# Tuning a minibinder against a Sinobaca phosphatase

The target is a protein-tyrosine-phosphatase from Sinobaca.

Target sequence: MKTHVLFVCLGNICRSPIAEAVFRSCAAAENLENAVKIESCGLGDWHIGRPPHEKTLEVLNEHQINTSELKASLFDKTKVSKDTYIIVMDDENEQTVRSLISPDSVKAVHKLLDFHPEIQTGTDVPDPYFSGDFSGVYDMIEQSCKPLLNWVRKREGL

Starting minibinder: NKEKKKKEFEAIIRELDKILEILAEKEGKLNKVDEGINEYLEDFRDILEEALEKGNYEFSLRSLKLYLKKVYRYSEGNPELQRAVKKAIRKIKA

Predicted complex (target, then binder):
Amino acid sequence: MKTHVLFVCLGNICRSPIAEAVFRSCAAAENLENAVKIESCGLGDWHIGRPPHEKTLEVLNEHQINTSELKASLFDKTKVSKDTYIIVMDDENEQTVRSLISPDSVKAVHKLLDFHPEIQTGTDVPDPYFSGDFSGVYDMIEQSCKPLLNWVRKREGL
Amino acid sequence: NKEKKKKEFEAIIRELDKILEILAEKEGKLNKVDEGINEYLEDFRDILEEALEKGNYEFSLRSLKLYLKKVYRYSEGNPELQRAVKKAIRKIKA
């Protein structure tokens, strides 16, 4: 697999695990699960090795999305490359990622909701840890995944 | 140097306790975001306290700074809280 999509948030237990799991389901529906390496990670290390937040697992299970392989990991700049699309959840994630890598070391860095068909460009995925709204976050992420996949397919000739 | 790390963790806990005290003065009247901040910081305090108890200083103060910057953003509607969070961030040299 050459093409790499890496979802990033702070803790890797709420937002980016939803994005990874839903995007993988999207890619599988298009028979692309073996053409694109799909991962998520966090910018903080306090949750490394833990499964997603209980309410994250709950909302994914309600939508029958496989959660069995989701585990929090730390962003590792040695494992990204010019084949990597880094998809962040908010402005702070973007700032932190850009501070950790050279501008030309990856294919692209974008906020996930820039791919949402109805949400204004530049909008953050809110942290459901504070809002409590895991269902709303799921919906935002889910609606962004198919447009993101289509955009990656076009750029990579998949 | 464990003694240096111990003093750093203790100082950070004191700043977190100041923030938690501000929130405690509004107990029963916190909005939903403030409740989330309270729970978030209590979790961090518990992690730091356990680290002190066990002499384990492996987790990253850089990560704590990232978490507190998020708290700072979510505290925007509460100037007293936001100032206390900013002070805590400044105590972290990572």
């Amino acid at each position: 697999m050459k093409t790499h999509v890496l979802f990033v948030c702070l803790g890797n237990i709420c937002r980016s695990p939803i994005a990874e799991a839903v995007f993988r389901s999207c890619a599988a529906a298009e028979n692309l699960e073996n053409a694109v390496k799909i991962e998520s990670c966090g910018l903080g290390d306090w949750h490394i090795g833990r499964p997603p937040h209980e309410k994250t697992l709950e909302v994914l299970n309600e939508h029958q999305i496989n959660t069995s392989e989701l585990k929090a990991s730390l962003f590792d700049k040695t494992k990204v490359s010019k084949d990597t699309y880094i998809i962040v959840m908010d402005d702070e994630n973007e700032q932190t990622v850009r501070s950790l890598i050279s501008p030309d070391s990856v294919k692209a860095v974008h906020k996930l909701l820039d791919f949402h068909p109805e949400i204004q460009t530049g909008t953050d995925v809110p942290d459901p840890y504070f809002s409590g709204d895991f269902s709303g976050v799921y919906d935002m992420i889910e609606q962004s995944c198919k447009p993101l996949l289509n955009w990656v397919r076009k750029r990579e000739g998949l | 140097n464990k003694e240096k790390k111990k003093k750093e963790f203790e100082a950070i806990i004191r700043e977190l306790d100041k923030i938690l005290e501000i929130l405690a003065e509004k107990e029963g009247k916190l909005n939903k975001v403030d409740e989330g901040i309270n729970e978030y910081l209590e979790d961090f305090r518990d992690i730091l306290e356990e680290a002190l108890e066990k002499g384990n200083y492996e987790f990253s103060l850089r990560s704590l700074k990232l978490y507190l910057k998020k708290v700072y953003r979510y505290s925007e509607g509460n100037p007293e809280l936001q100032r206390a969070v900013k002070k805590a961030i400044r105590k972290i040299k990572a």

Every structure and outcome here is a computed prediction of the interface, and none is a laboratory measurement.

## Round 1: Y40W and Y67E

What happens when one binder tyrosine grows into tryptophan and another becomes glutamate?

Result: The pair is predicted to destabilize the complex. On binder helix 3, Y67 lies against the target's L10, G44 and W46, whereas E67 reaches only L10. On helix 2, W40 keeps the tyrosine's contacts with target Y129 and F130. Losing a ring from a largely nonpolar patch is a plausible cause, though the mutations are not separated. The starting design remains the incumbent, the best so far.

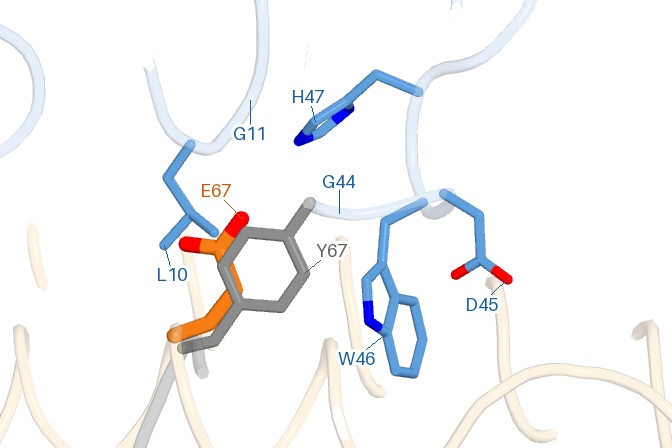
Y67E near target L10, G44 and W46, with the old side chain gray, the new one orange and target residues blue. Throughout, dashed lines are the polar contacts of just the one model drawn; some don't hold up in repeat predictions, and the text doesn't count them.

## Round 2: Y40F and Y74M

How does the binder respond to phenylalanine at 40 and methionine at 74?

Result: Predicted affinity is far lower, and the pair is dropped. Originally, Y40 meets target Y129 and F130, while Y74 on helix 3 touches F130 and D127 and hydrogen-bonds to the D127 backbone. The variant cannot be placed reliably on the target, so there are no new contacts to explain the loss.

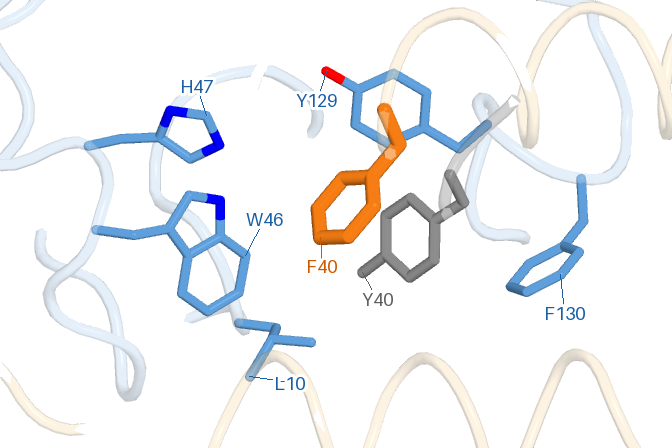
Y40F beside target W46, Y129 and F130.

## Round 3: R14K

What does exchanging one positive side chain for another do on helix 1?

Result: The modelled interaction is essentially unchanged. Neither residue makes lasting contact with the target, which probably explains the indifference. The incumbent stays.

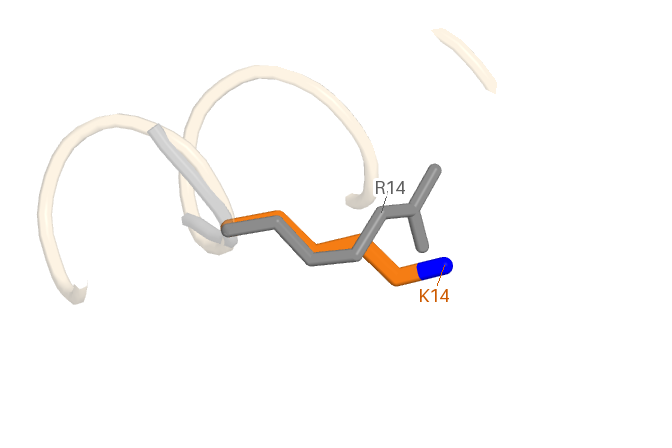
R14K, with no target residue close enough to be drawn.

## Round 4: G36A and F44M

What follows from adding a methyl group and replacing a ring on helix 2?

Result: The modelled interaction gets stronger. G36 only grazes target Y129 and F130, but A36 settles against both. M44 has less contact with target W46 than F44 did, and binder R73 gains a salt bridge to target D90. Alanine may fill a small gap and steady the helix, although neither mutation is tested alone. Both enter the incumbent.

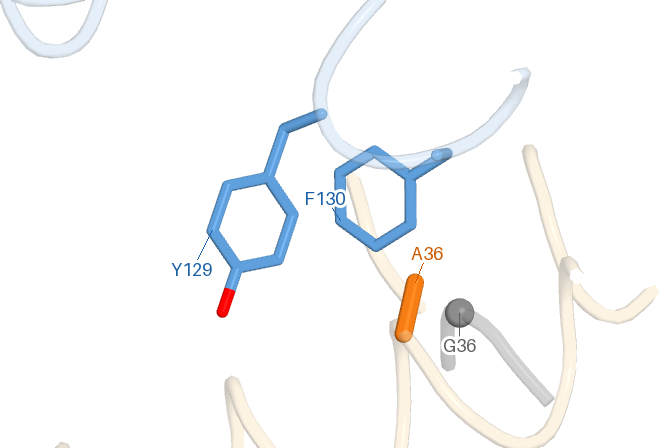
G36A next to target Y129 and F130.

## Round 5: E25K and F59Y

How do a charge reversal on helix 1 and an added hydroxyl in a loop fare?

Result: Predicted affinity stays about level. Binder position 25 is away from the interface with either charge. In the loop, F59 brushes target D45, while Y59 rests on target W46. The new contact brings no evident gain, and neither mutation is kept.

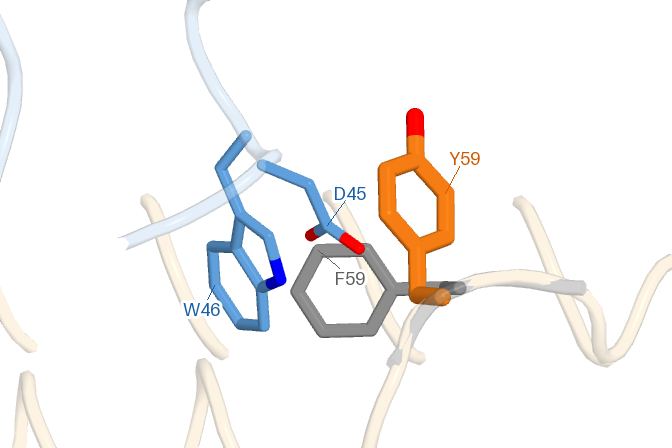
F59Y near target D45 and W46.

## Round 6: I47E

What happens when a hydrophobic interface residue on helix 2 becomes acidic?

Result: The mutation is predicted to stabilize the complex. Like I47, E47 lies against target W46, but it also forms a salt bridge with target R50. Binder S60 gains a hydrogen bond to target D45 too. Glutamate seems to suit this spot because its carbon stem covers the ring while its charged tip reaches the arginine. I47E joins the incumbent.

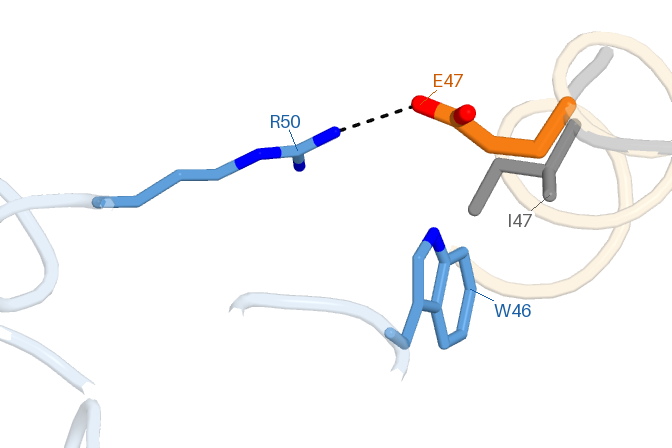
I47E with target W46 and R50.

## Round 7: K32Q and Y67F

What comes of removing a charge on helix 2 and a hydroxyl on helix 3?

Result: The modelled interaction gets much weaker. Binder position 32 stays clear of the target. The incumbent's Y67 touches target L10, G44 and W46 and hydrogen-bonds to the backbone of D45 and W46; F67 retains only the W46 ring contact. Binder Y40 also loses target Y129 and F130, and despite some new contacts, the interface looks displaced. The hydroxyl may be an anchor, but this pair does not isolate it. Both mutations are discarded.

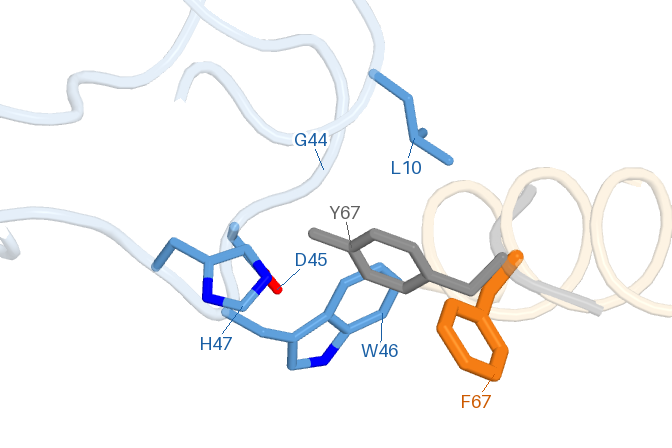
Y67F among target L10, G44, D45 and W46.

## Round 8: D43E and R62F

What do a longer acid on helix 2 and a new ring on helix 3 do?

Result: Predicted affinity hardly moves. Binder D43 touches target W46, whereas E43 forms a salt bridge with target R50. At binder position 62, contact shifts from target L100 to T96. These trades may simply balance, and the incumbent stands.

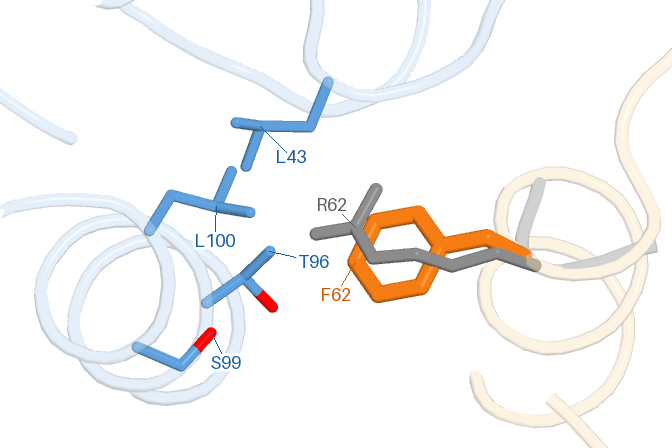
R62F near target L43, T96 and L100.

## Round 9: N31T and K32Q

How does the binder take two polar substitutions where a loop enters helix 2?

Result: The complex is predicted to be about as stable as before. Position 31 remains out of contact, while Q32, unlike K32, hydrogen-bonds to the backbone of target S131. Neither is adopted. Tolerance of K32Q here adds to the suspicion that Y67F drove the loss in round 7.

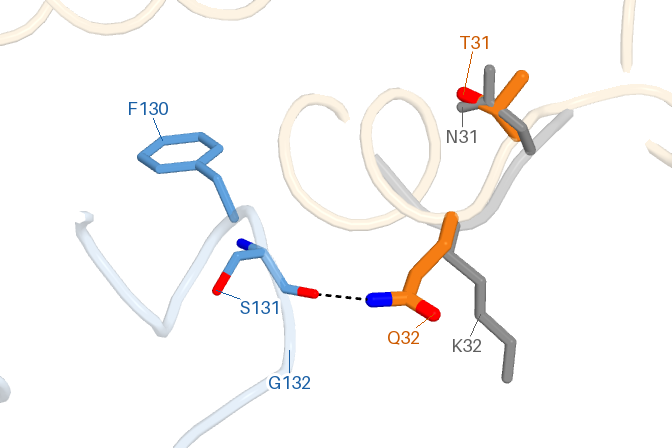
K32Q and N31T near target F130, S131 and G132.

## Round 10: A36Y and R62H

What happens with rings at binder positions 36 and 62?

Result: The pair is predicted to destabilize the complex severely and is rejected. A36 nestles against target Y129 and F130, while Y36 gives up Y129 and reaches G132. H62 loses the arginine's contact with target L100, and binder R73 loses its bridge to target D90. Tyrosine may be too large for the space at 36, though H62 could contribute.

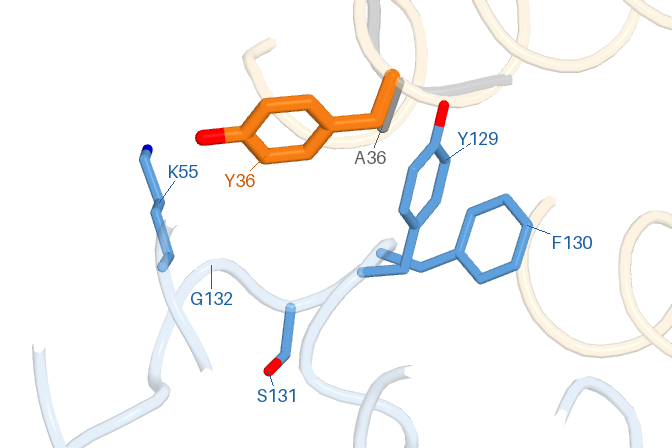
A36Y beside target Y129, F130 and G132.

## Round 11: F59D and K70L

What follows when a loop ring becomes an acid and a helix 3 lysine becomes leucine?

Result: Predicted affinity is much lower, so the incumbent holds. F59 contacts target W46 in this background, whereas D59 only skims target D45, and binder S60 loses its hydrogen bonds to D45. L70 keeps the lysine's contacts with target L10, D127 and F130 but cannot form its salt bridge to D127. Repulsion between binder D59 and target D45 may disturb the loop, but either mutation could be responsible.

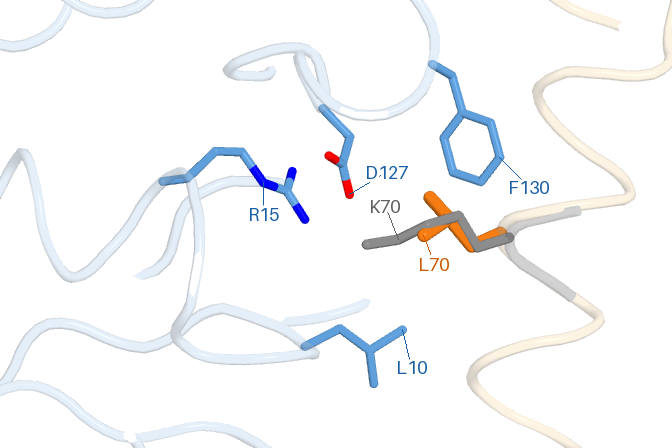
K70L among target L10, R15, D127 and F130.

## Round 12: R62M and Y74E

How do methionine and glutamate fare at these two helix 3 positions?

Result: The modelled interaction is about as strong as before. M62 lacks the arginine's contact with target L100. E74 still touches target F130 but loses the tyrosine's contact and backbone hydrogen bond with D127. The bridge from binder R73 to target D90 also goes. These contacts appear dispensable, but the pair offers no gain and is not kept.

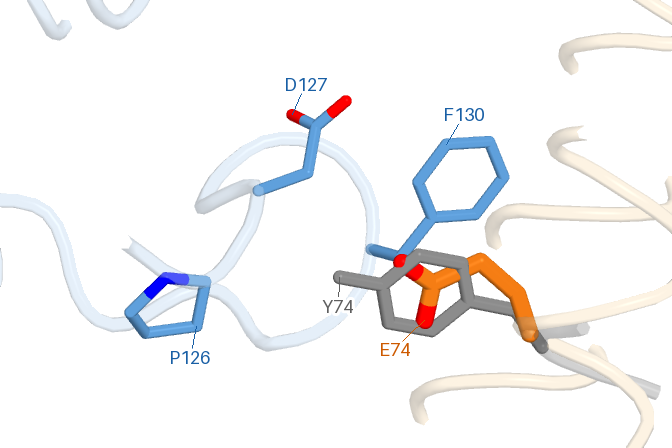
Y74E near target P126, D127 and F130.

## Round 13: Y74Q

What does a neutral amide do at position 74 on its own?

Result: Predicted affinity is little changed, and Y74 stays. Q74 keeps target F130 and lets go of D127, while binder R73 again loses target D90. Position 74 apparently needs no ring, although this does not settle which mutation mattered in round 2.

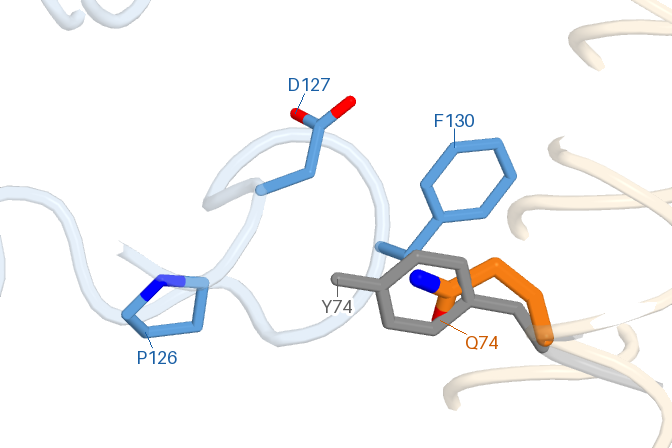
Y74Q near target P126, D127 and F130.

## Round 14: A36L and D43A

What happens when one helix 2 side chain grows and another shrinks?

Result: The modelled interaction gets weaker, and the pair is set aside. L36 retains target F130 but loses Y129. A43 touches target W46 as D43 did, while binder Y67 loses its hydrogen bond to the target D45 backbone. Both larger residues tried at 36 forfeit Y129, suggesting limited room, though each comes with a second mutation.

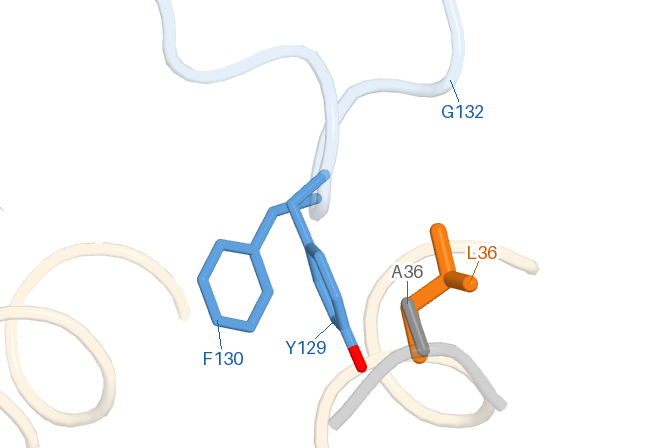
A36L beside target Y129, F130 and G132.

## Round 15: K70E

What does reversing the charge at binder position 70 do?

Result: Predicted stability is about the same, so K70 remains. Both side chains touch target L10, D127 and F130. Lysine pairs with target D127 but sits near positive R15; glutamate pairs with R15 but sits near negative D90 and D127. Either charge meets attraction and repulsion, which may explain the tie. Losing the D127 bridge is therefore unlikely to explain round 11 by itself.

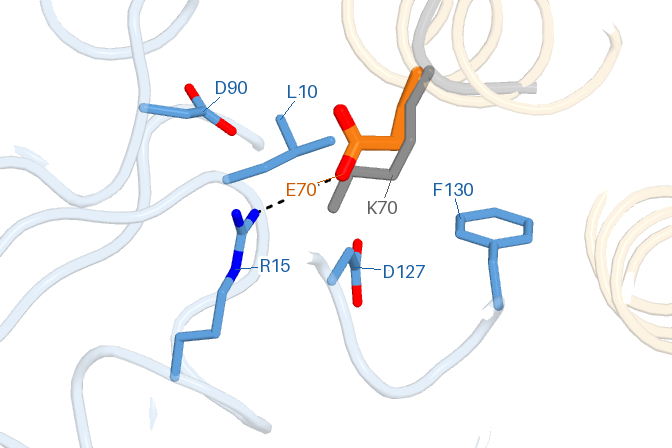
K70E among target L10, R15, D90, D127 and F130.

## Round 16: F59P and L68F

How do proline in the loop and phenylalanine on helix 3 affect the complex?

Result: Predicted affinity is higher, and both mutations enter the incumbent. P59 touches target W46 just as F59 did, and neither residue at binder position 68 engages the target. The contacts do not explain the gain. Proline might stiffen the loop, or F68 might improve the binder's own packing.

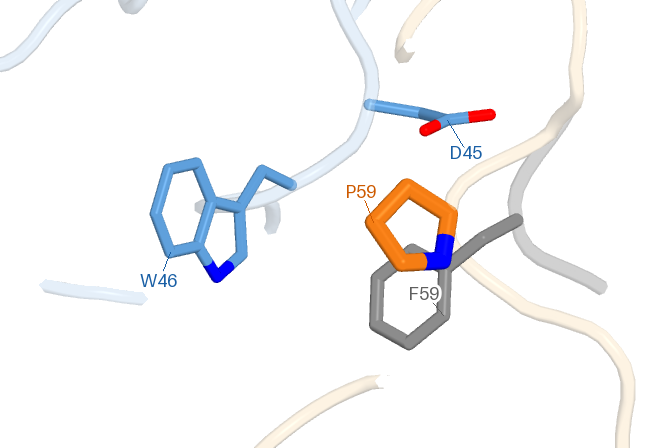
F59P next to target D45 and W46.

## Round 17: Y74Q

How does glutamine at 74 behave with P59 and F68 in place?

Result: Once more, the modelled interaction shows no clear change. Q74 keeps target F130 and gives up the contact and hydrogen bond with D127, supporting the view that this position is permissive. The incumbent keeps Y74.

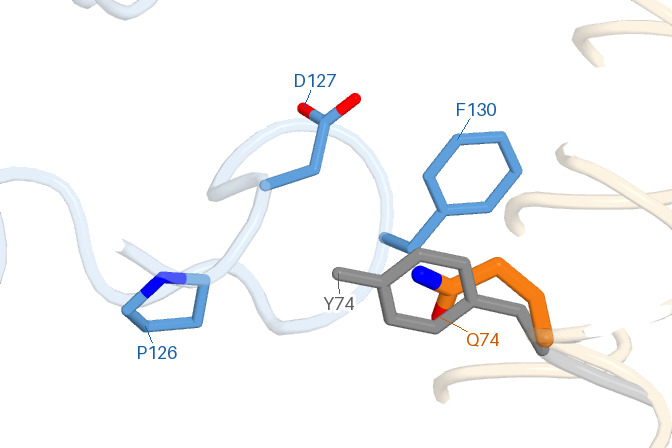
Y74Q with target P126, D127 and F130.

## Round 18: R73E

What happens when a helix 3 arginine facing target acids becomes an acid itself?

Result: Predicted affinity is roughly unchanged, and R73 is retained. Its salt bridges to target D90 and E92 disappear, and E73 sits near the like-charged target D124. However, binder K69 picks up a bridge to E92, which may compensate.

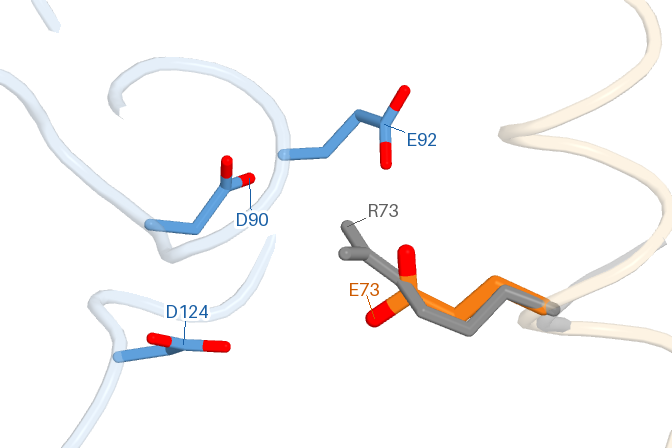
R73E near target D90, E92 and D124.

## The best design

The best design comes from round 16 and carries G36A, F44M, I47E, F59P and L68F. Its predicted affinity is far higher than the starting design's, and its interface is modelled with confidence.

Final sequence: NKEKKKKEFEAIIRELDKILEILAEKEGKLNKVDEAINEYLEDMRDELEEALEKGNYEPSLRSLKLYFKKVYRYSEGNPELQRAVKKAIRKIKA

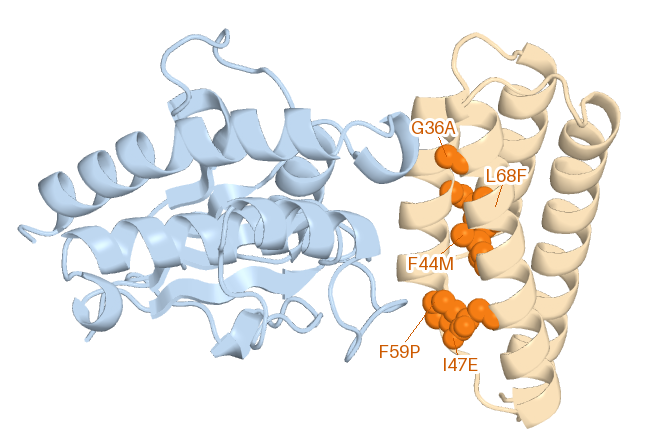
The whole final complex, with the target pale blue, the binder pale orange and side chains that differ from the start as orange spheres.

## What this target wants

The predictions favor a binder that covers two aromatic patches of the target, W46 and the Y129/F130 pair, using helices 2 and 3 and the loop between them.

Around target W46, they favor tyrosine at binder position 67, combining ring contact with hydrogen bonds to the target backbone. Glutamate at 47 touches W46 and pairs with target R50, and it is the only gain traced to a single mutation. Binder M44 and P59 also border W46, while S60 and S63 hydrogen-bond to target D45. Binder L66, never varied, covers target L10, L43 and T96.

Against target Y129 and F130, the favored arrangement is a small alanine at binder position 36 beside the aromatic Y40. Position 70 accepts a long side chain of either charge, and positions 62, 73 and 74 tolerate some substitutions. Extra salt bridges or hydrogen bonds do not reliably raise predicted affinity.

The predictions argue against bulk at 36, replacing Y67 or Y40, and aspartate at 59 combined with leucine at 70. Each warning rests on paired mutations, so the share owed to any one residue remains uncertain.